# Fitting an antibody to the quinol monooxygenase YgiN

The target is quinol monooxygenase YgiN from Hyphomicrobiales bacteria. The binding site spans a helical surface, nearby loops and several beta-strand residues, mixing charged side chains with hydrophobic ones.

Target sequence: MIIVAGEFRIPEDKRDAFLPAAQKVMAATRQETGCLLYTFAFDLEVAGLVRVFEKWESREALAAHFKTAHMAEWRQALSAIVVSGRSVKAYAADDGEPV

The binder is an antibody Fv, made of the variable domains of a heavy chain (HC) and a light chain (LC).

Starting design: VH: EVQLVESGGGLVQPGGSLRLSCAASGFTLNIKFINWVRQAPGKGLEWVGEIMKLKTTITTHYAESVKGRFTISRDDSKNSLYLQMNSLKTEDTAVYYCARFDLLLKIDGEPYDVESPWGQGTTVTVSS VL: DIVMTQTPLSLSVTPGQPASISCKSSQSLVLYFGGTALNWVLQKPGQSPQRLIYEVSNRDSGVPDRFSGSGSGTDFTLKISRVEAEDVGVYYCMQTLRKNTFGQGTKLEIK

Co-folded model of the target and the binder:
């Protein structure tokens, strides 16, 4: 299993453009083969900070994800949004244990 | 050793059809992006299309120059893929290569699955 | 579609001298989390193409260290510190982000 986790910041005046684009890519990505979890969330305390958390069955599922039409549309939508502080990484992981 | 071997090239008239084969050895085609690339005489490389299968999902993409005329398919029992070329034109004359181009991702900071074999090519000539 | 533009299209080099090839993409090749989908491919005379450099700067197995790749975003460079006779061929940059497009190629010849 692959976990993708990290963050980026968006300008506050771009929030209205960001939200519908993010919701669209999340909905489409959740239908992909091998997508187990795909989430963008705003941080509760830091304005404009977006938290990223994804789970993928395999490296190959994640590689296929980047080649989808909805990811191309997402990258295009993001080109109008000047993101900063991007730090997102992929980790090999097991299913974990309940806490 | 990972290998790809193309076959099925030949001479065909404009408007005709031809089916190319690409056989893999040393790895399974499943879950890999396998590509067709062509090279017209004296010209550069031109991407034709790609195929991947993940579980039961098949993903294909095509260059605009061939979309609607060319179809990529696979036979998992033979570890092979095919390029079906229909409505052939003289500008489709080329050496056709199959090749593996995976999107290289880093997991825990390490690149994964770095092999990128190319076949030796098969020649297609479209002329009257 | 992502357009890849190479310069120069032809290079004639005295053995032992350096060579440099530029590649520009019409869009950023940076992946969502920082990888860059840019490769270099060499086609020697009479041979099929072979990957030379992957992910901007990583040499494939058996590639001499006189070859180096660099760049980021949309601007990339392949350098050969000391050209040798076996380096003749056509060099292509290639993106693997979407539809795997190639540059026009740069023909390297020995002077």
């Amino acid at each position: 299993m692959i976990i993708v986790a990290g963050e980026f910041r968006i300008p506050e005046d771009k929030r209205d453009a960001f939200l519908p684009a993010a919701q669209k890519v999340m909905a489409a990505t959740r239908q992909e083969t091998g997508c187990l979890l795909y989430t963008f969330a705003f941080d509760l305390e830091v304005a404009g900070l977006v938290r990223v958390f994804e789970k993928w069955e395999s490296r190959e599922a994640l590689a296929a994800h980047f080649k989808t039409a909805h990811m191309a549309e997402w990258r295009q939508a993001l080109s109008a949004i000047v993101v900063s502080g991007r730090s997102v990484k992929a980790y090999a992981a097991d299913d974990g244990e309940p806490v | 050793e990972v290998q790809l071997v193309e076959s099925g090239g030949g001479l065909v008239q404009p408007g005709g059809s031809l089916r190319l084969s690409c056989a893999a050895s040393g790895f399974t085609l499943n879950i890999k992006f396998i590509n067709w690339v062509r090279q017209a005489p004296g010209k550069g490389l031109e991407w034709v299309g790609e195929i991947m299968k993940l579980k039961t999902t098949i993903t294909t993409h095509y260059a605009e120059s061939v979309k609607g005329r060319f179809t990529i398919s696979r036979d998992d029992s033979k570890n092979s893929l095919y390029l079906q070329m229909n409505s052939l034109k003289t500008e489709d004359t080329a050496v056709y290569y199959c090749a593996r181009f995976d999107l290289l991702l880093k997991i825990d900071g390490e690149p994964y699955d770095v092999e990128s074999p190319w076949g030796q090519g098969t020649t297609v000539t479209v002329s009257s | 579609d992502i357009v890849m533009t190479q310069t120069p299209l032809s290079l004639s080099v005295t053995p032992g001298q350096p060579a440099s090839i530029s590649c520009k993409s019409s869009q950023s090749l940076v992946l969502y989390f920082g990888g860059t989908a840019l490769n270099w491919v060499l086609q020697k005379p009479g041979q099929s193409p072979q990957r030379l450099i992957y992910e901007v700067s990583n040499r494939d197995s058996g590639v001499p260290d006189r070859f180096s790749g660099s760049g980021s975003g949309t601007d990339f460079t392949l350098k050969i510190s000391r050209v040798e006779a076996e380096d003749v061929g056509v060099y292509y940059c290639m993106q693997t982000l979407r539809k795997n497009t190639f540059g026009q190629g740069t023909k390297l010849e020995i002077k």

Antibody residues always carry an HC or LC label, and unlabelled residues belong to the target. Numbering runs sequentially along each chain and follows no antibody scheme. Nothing here is measured: the structures are computed, and each effect on binding reflects how a prediction model rates the interface. Every round alters the parent, meaning the best design so far, and is compared with it.

## The LC CDR3 loop

Round 1 makes the change LC T96E, which is predicted to be neutral. The threonine only grazes Lys67, and so does the glutamate. Opposite charges could pair up here, but no salt bridge forms, and the starting design remains the parent.

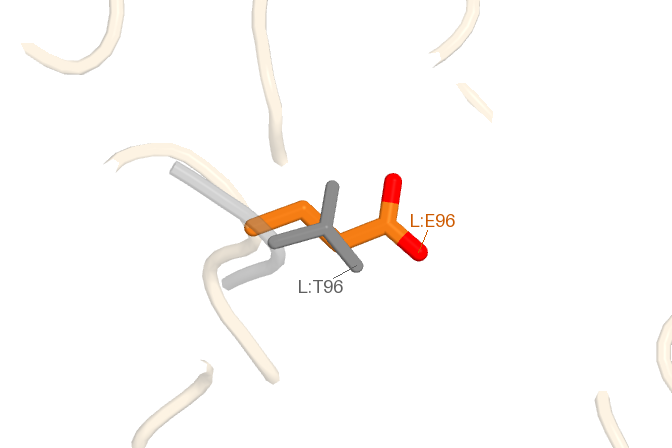
LC T96E is shown with the old side chain in gray and the new in orange, while target residues, otherwise blue, lie too far away to appear. The close-ups each come from a single predicted structure, whose polar contacts are dashed; the description keeps to bonds found in a majority of the models.

In round 2, LC R98H is also predicted to be neutral. Histidine rests against Ala72 just as arginine does, which suggests that this small nonpolar contact needs neither arginine's length nor its full charge. The change is not kept.

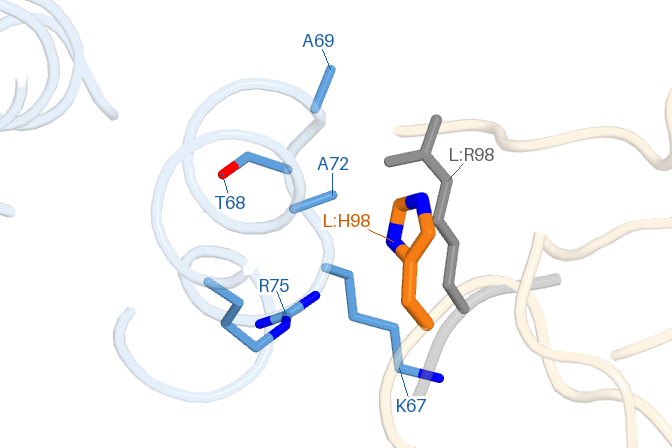
LC R98H is shown with Lys67, Thr68, Ala69, Ala72 and Arg75.

## The HC loops across helix and strand

Round 3 tries HC F33L in CDR1, and it is predicted to be deleterious. Phenylalanine lies against both Ala64 and Lys67, whereas leucine reaches only Lys67. A broad, flat ring probably covers this alanine-rich stretch of helix better than a branched side chain, so the phenylalanine stays.

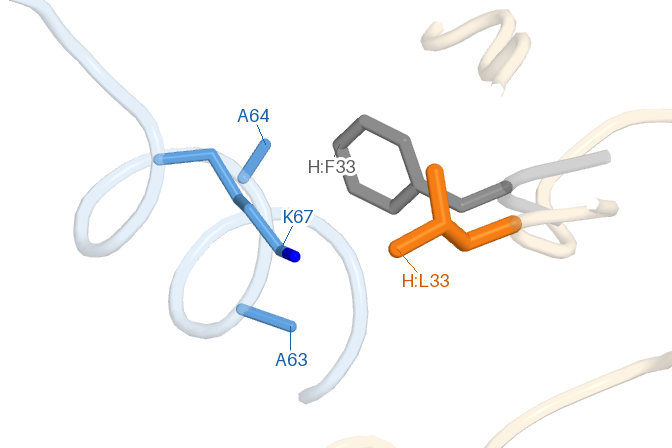
HC F33L appears beside Ala63, Ala64 and Lys67.

HC I107L, the CDR3 change in round 4, is predicted to be neutral. Isoleucine touches Ile2, Tyr91 and Ala92 on the strands. Leucine keeps Ala92 but trades the others for Arg59 and Ala90, and neighbouring HC Asp108 loses a backbone hydrogen bond to Ala90. The two isomers seem to offer comparable packing, and the parent stands.

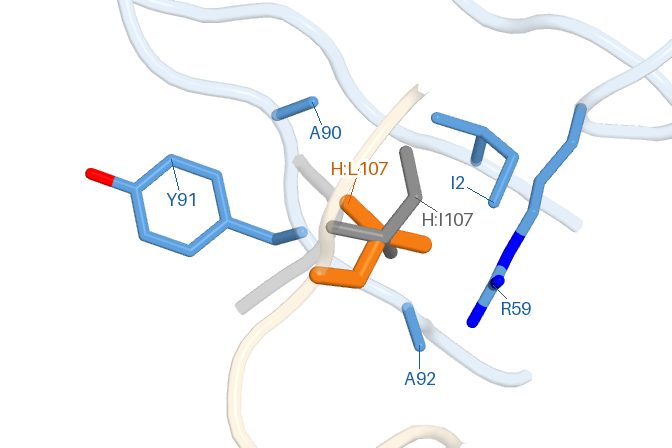
HC I107L is drawn among Ile2, Arg59, Ala90, Tyr91 and Ala92.

Next door, round 5 makes HC K106I, again predicted to be neutral. Lysine only brushes Ala90, and isoleucine has no consistent partner. Extra hydrophobicity presumably offers little without target surface to bury it against, and the change is dropped.

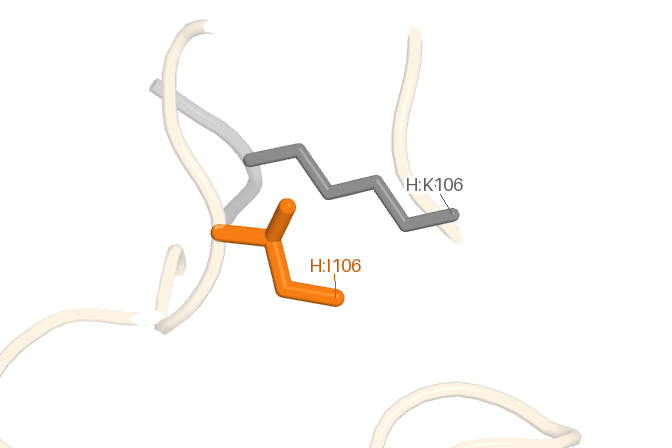
HC K106I is shown with no target residue near enough to draw.

Round 6 combines HC K55H in CDR2 with HC L103W in CDR3, a pair predicted to be deleterious. HC Lys55 leans on Thr33 and forms a salt bridge with Glu57. Histidine gives up both, though it still touches and hydrogen-bonds to Glu57. Meanwhile, the bulky tryptophan loses leucine's contact with Phe66 and finds no lasting replacement. Either change could be responsible, and neither is kept.

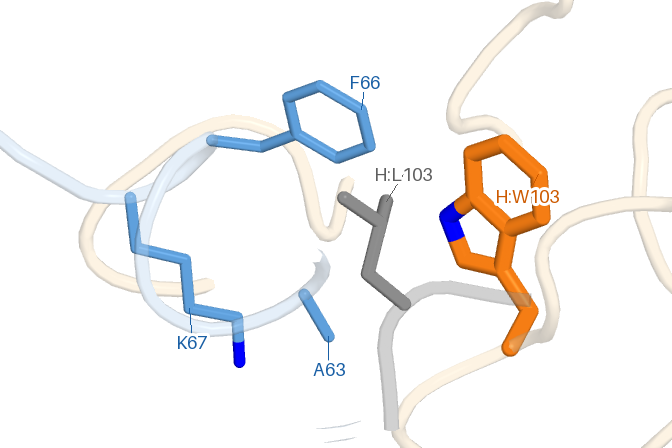
HC L103W is shown near Ala63, Phe66 and Lys67.

## The surface around Phe66 and Lys67

In round 7, the CDR1 change LC Y32V is predicted to be neutral. Tyrosine sits against Phe40, Val52 and Phe66, while the smaller valine meets Met71 and Arg75. Both make a backbone hydrogen bond to Arg86. One set of contacts apparently substitutes for the other, and the parent is unchanged.

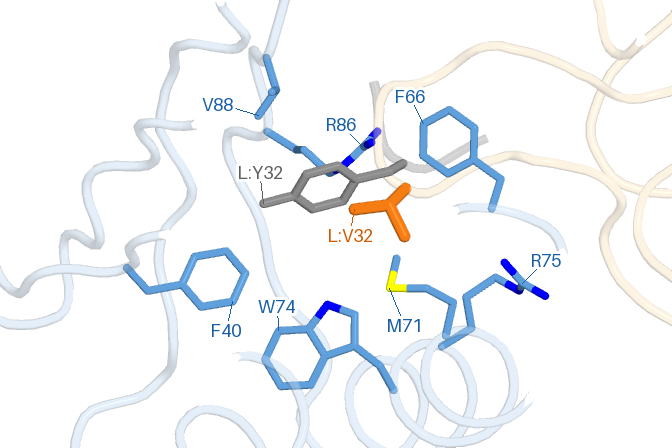
LC Y32V appears with target residues including Phe40, Phe66, Met71, Arg75 and Arg86.

Round 8 pairs HC E50Q with HC T57Y in CDR2 and is predicted to be strongly deleterious. In the parent, HC Glu50 forms a salt bridge with Lys67, and HC Thr57 hydrogen-bonds to Thr33. The variant cannot be placed reliably on the target, so its contacts are unknown. Removing the charge or crowding a small polar site could each do harm, but the pair does not separate them. Both are discarded.

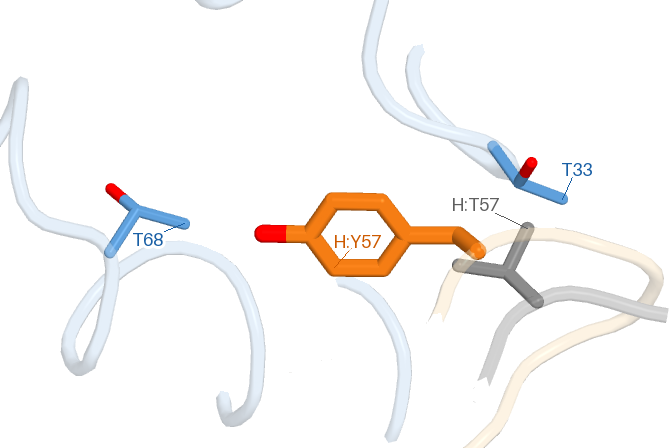
HC T57Y is drawn with Thr33 and Thr68.

Round 9 tries LC R98Y, which is predicted to be beneficial. Where arginine touches only Ala72, tyrosine spreads across Lys67, Thr68, Ala69 and Ala72. Its large ring probably covers surface that neither flexible arginine nor the smaller histidine settles onto. Although the salt bridge from HC Lys32 to Glu60 disappears, this variant becomes the parent.

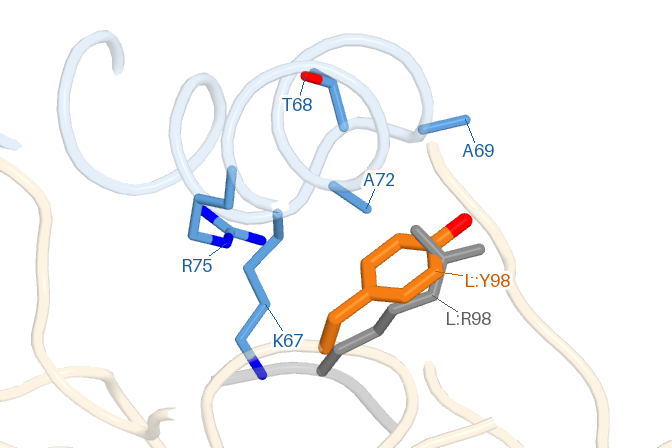
LC R98Y is shown beside Lys67, Thr68, Ala69, Ala72 and Arg75.

At the same position, round 10 makes LC Y98T, predicted to be deleterious. The short threonine holds none of tyrosine's contacts. This supports the idea that reach and surface area matter here, and that a hydroxyl group alone is not enough. Tyrosine is retained.

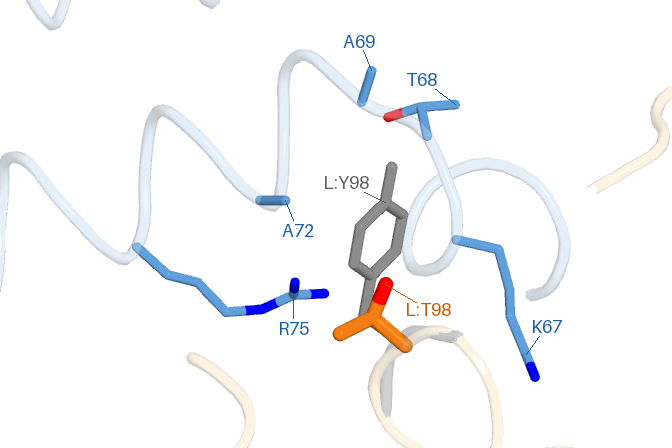
LC Y98T appears alongside Lys67, Thr68, Ala69, Ala72 and Arg75.

HC L103T, in round 11, is predicted to be neutral and is not adopted. Threonine gives up leucine's contact with Phe66 and merely skims Lys67. That contact therefore looks dispensable, so the penalty in round 6 more likely comes from tryptophan's bulk, the replacement of HC Lys55, or both.

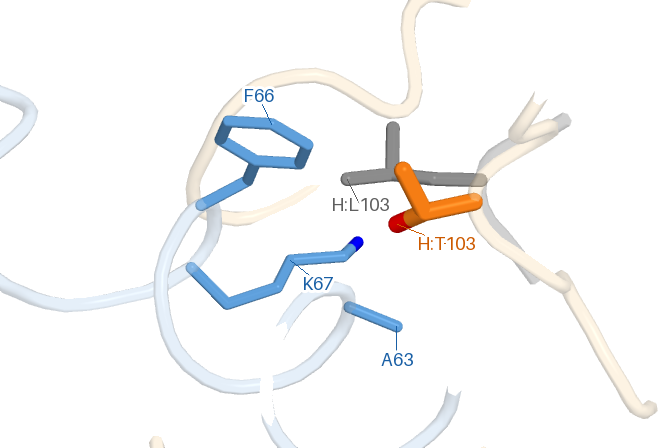
HC L103T is drawn with Ala63, Phe66 and Lys67.

## The HC CDR3 and LC loops along the strands and helices

Round 12 joins HC D108F with LC N100W, and the result is predicted to be strongly deleterious. HC Asp108 touches Tyr91 and hydrogen-bonds to the backbone at Ala90 and Ala92. Phenylalanine lies against all of these and Ile2, but makes neither bond. LC Asn100 hydrogen-bonds to Lys67, which tryptophan hardly reaches. HC Leu105 and HC Ile107 also lose some packing. Lost polar bonds and added bulk are both plausible causes, and neither change can be blamed alone. The parent stands.

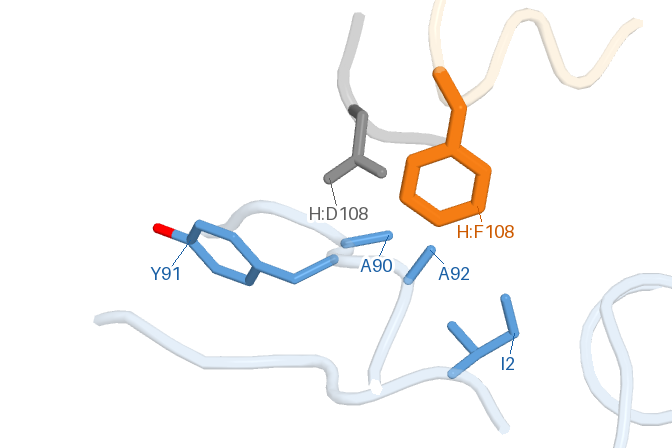
HC D108F is shown with Ile2, Ala90, Tyr91 and Ala92.

In round 13, LC Y32E is predicted to be beneficial. The parent's tyrosine contacts Phe40 and Phe66. Glutamate keeps Phe66, adds Met71 and forms a salt bridge with Arg75, while LC Leu31 also comes to rest on Phe66. Valine reaches Met71 and Arg75 without a predicted gain, so the charge pairing is a likely reason for the difference. LC Glu32 joins LC Tyr98 in the parent.

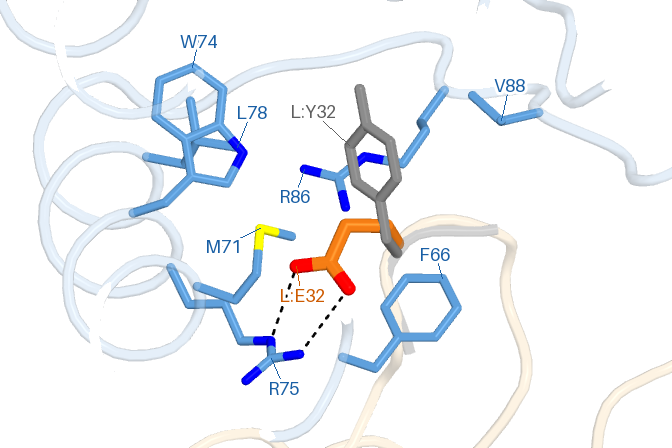
LC Y32E appears among target residues including Phe66, Met71, Arg75 and Arg86.

Round 14 makes HC Y112L in CDR3, which is predicted to be neutral. Tyrosine lies against Arg59, whereas leucine scarcely meets it. Aromatic rings often pair well with arginine, but this contact seems to contribute little. The change is set aside.

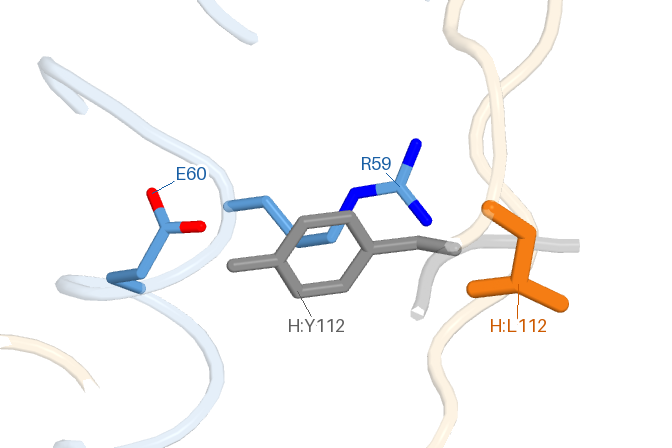
HC Y112L is drawn near Arg59 and Glu60.

Round 15 combines HC E110L with LC F33I, and together they are predicted to be strongly beneficial. HC Glu110 has no stable target contact, while leucine reaches Ala92. LC Phe33 touches Phe66 and Val88, while isoleucine keeps Phe66 and meets Val4 and Ala90.

The surroundings shift as well. HC Phe33 and HC Leu103 gain contact with Ala63, HC Leu105 gains a backbone hydrogen bond to Arg59, and HC Asp108 lets go of Ala90, Tyr91 and Ala92. Aliphatic side chains may fit the small nonpolar strand residues better and help the loops settle, though the contribution of each change is unknown. Both pass into the parent.

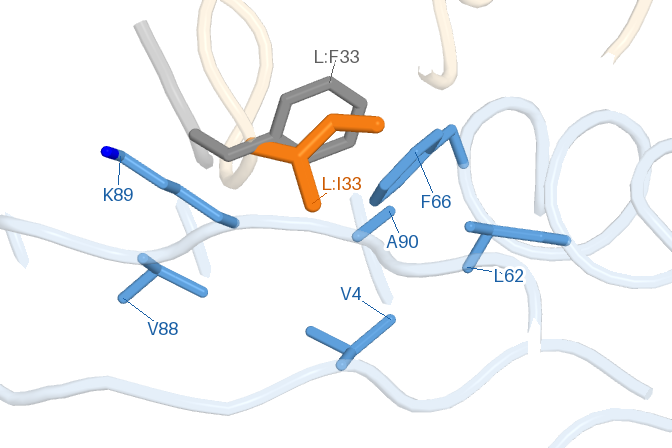
LC F33I is shown with Val4, Leu62, Phe66, Val88, Lys89 and Ala90.

Round 16 repeats HC Y112L on this parent, and it is again predicted to be neutral. Here tyrosine and leucine both make only glancing contact with Arg59, so there is apparently little to gain or lose. Tyrosine stays.

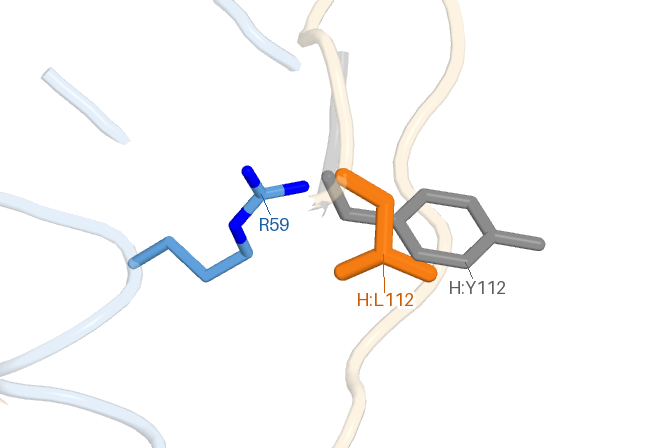
HC Y112L appears next to Arg59.

## The whole interface

The best design overall comes from round 15. It carries HC E110L, LC Y32E, LC F33I and LC R98Y, has a confidently modelled interface, and is predicted to bind far better than the starting design.

Final design: VH: EVQLVESGGGLVQPGGSLRLSCAASGFTLNIKFINWVRQAPGKGLEWVGEIMKLKTTITTHYAESVKGRFTISRDDSKNSLYLQMNSLKTEDTAVYYCARFDLLLKIDGLPYDVESPWGQGTTVTVSS VL: DIVMTQTPLSLSVTPGQPASISCKSSQSLVLEIGGTALNWVLQKPGQSPQRLIYEVSNRDSGVPDRFSGSGSGTDFTLKISRVEAEDVGVYYCMQTLYKNTFGQGTKLEIK

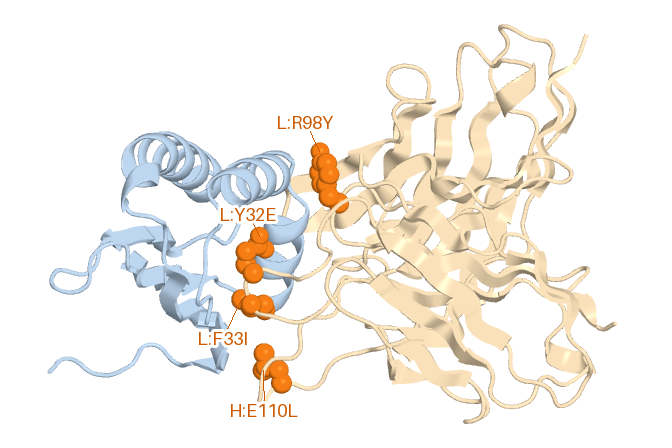
The final complex is shown with the target in pale blue, the antibody in pale orange and the side chains that differ from the start as orange spheres.

On the helical surface and its adjoining loop, the predictions favor broad aromatic rings: HC Phe33 over Ala63 and Lys67, and LC Tyr98 across the patch from Lys67 to Ala72. Toward the strands they favor aliphatic side chains, with isoleucine or leucine at HC 107 and the jointly tested HC Leu110 and LC Ile33. HC Leu105 adds packing against Leu62 and Phe66, although no round varies it.

The preferred design also matches the target's charges. LC Glu32 pairs with Arg75, HC Lys55 with Glu57, and HC Glu50 with Lys67, which also hydrogen-bonds to LC Asn100. Of these positions, only LC 32 is tested on its own. HC 106, HC 112 and LC 96 appear indifferent to the replacements tried.

The predictions argue against shrinking HC Phe33 to leucine or LC Tyr98 to threonine. They also argue against combinations that give up a salt bridge or hydrogen bond while adding a bulky aromatic residue. In these models, YgiN favors a binder that covers its nonpolar patches with well-fitting side chains and supplies partners for Glu57, Lys67 and Arg75.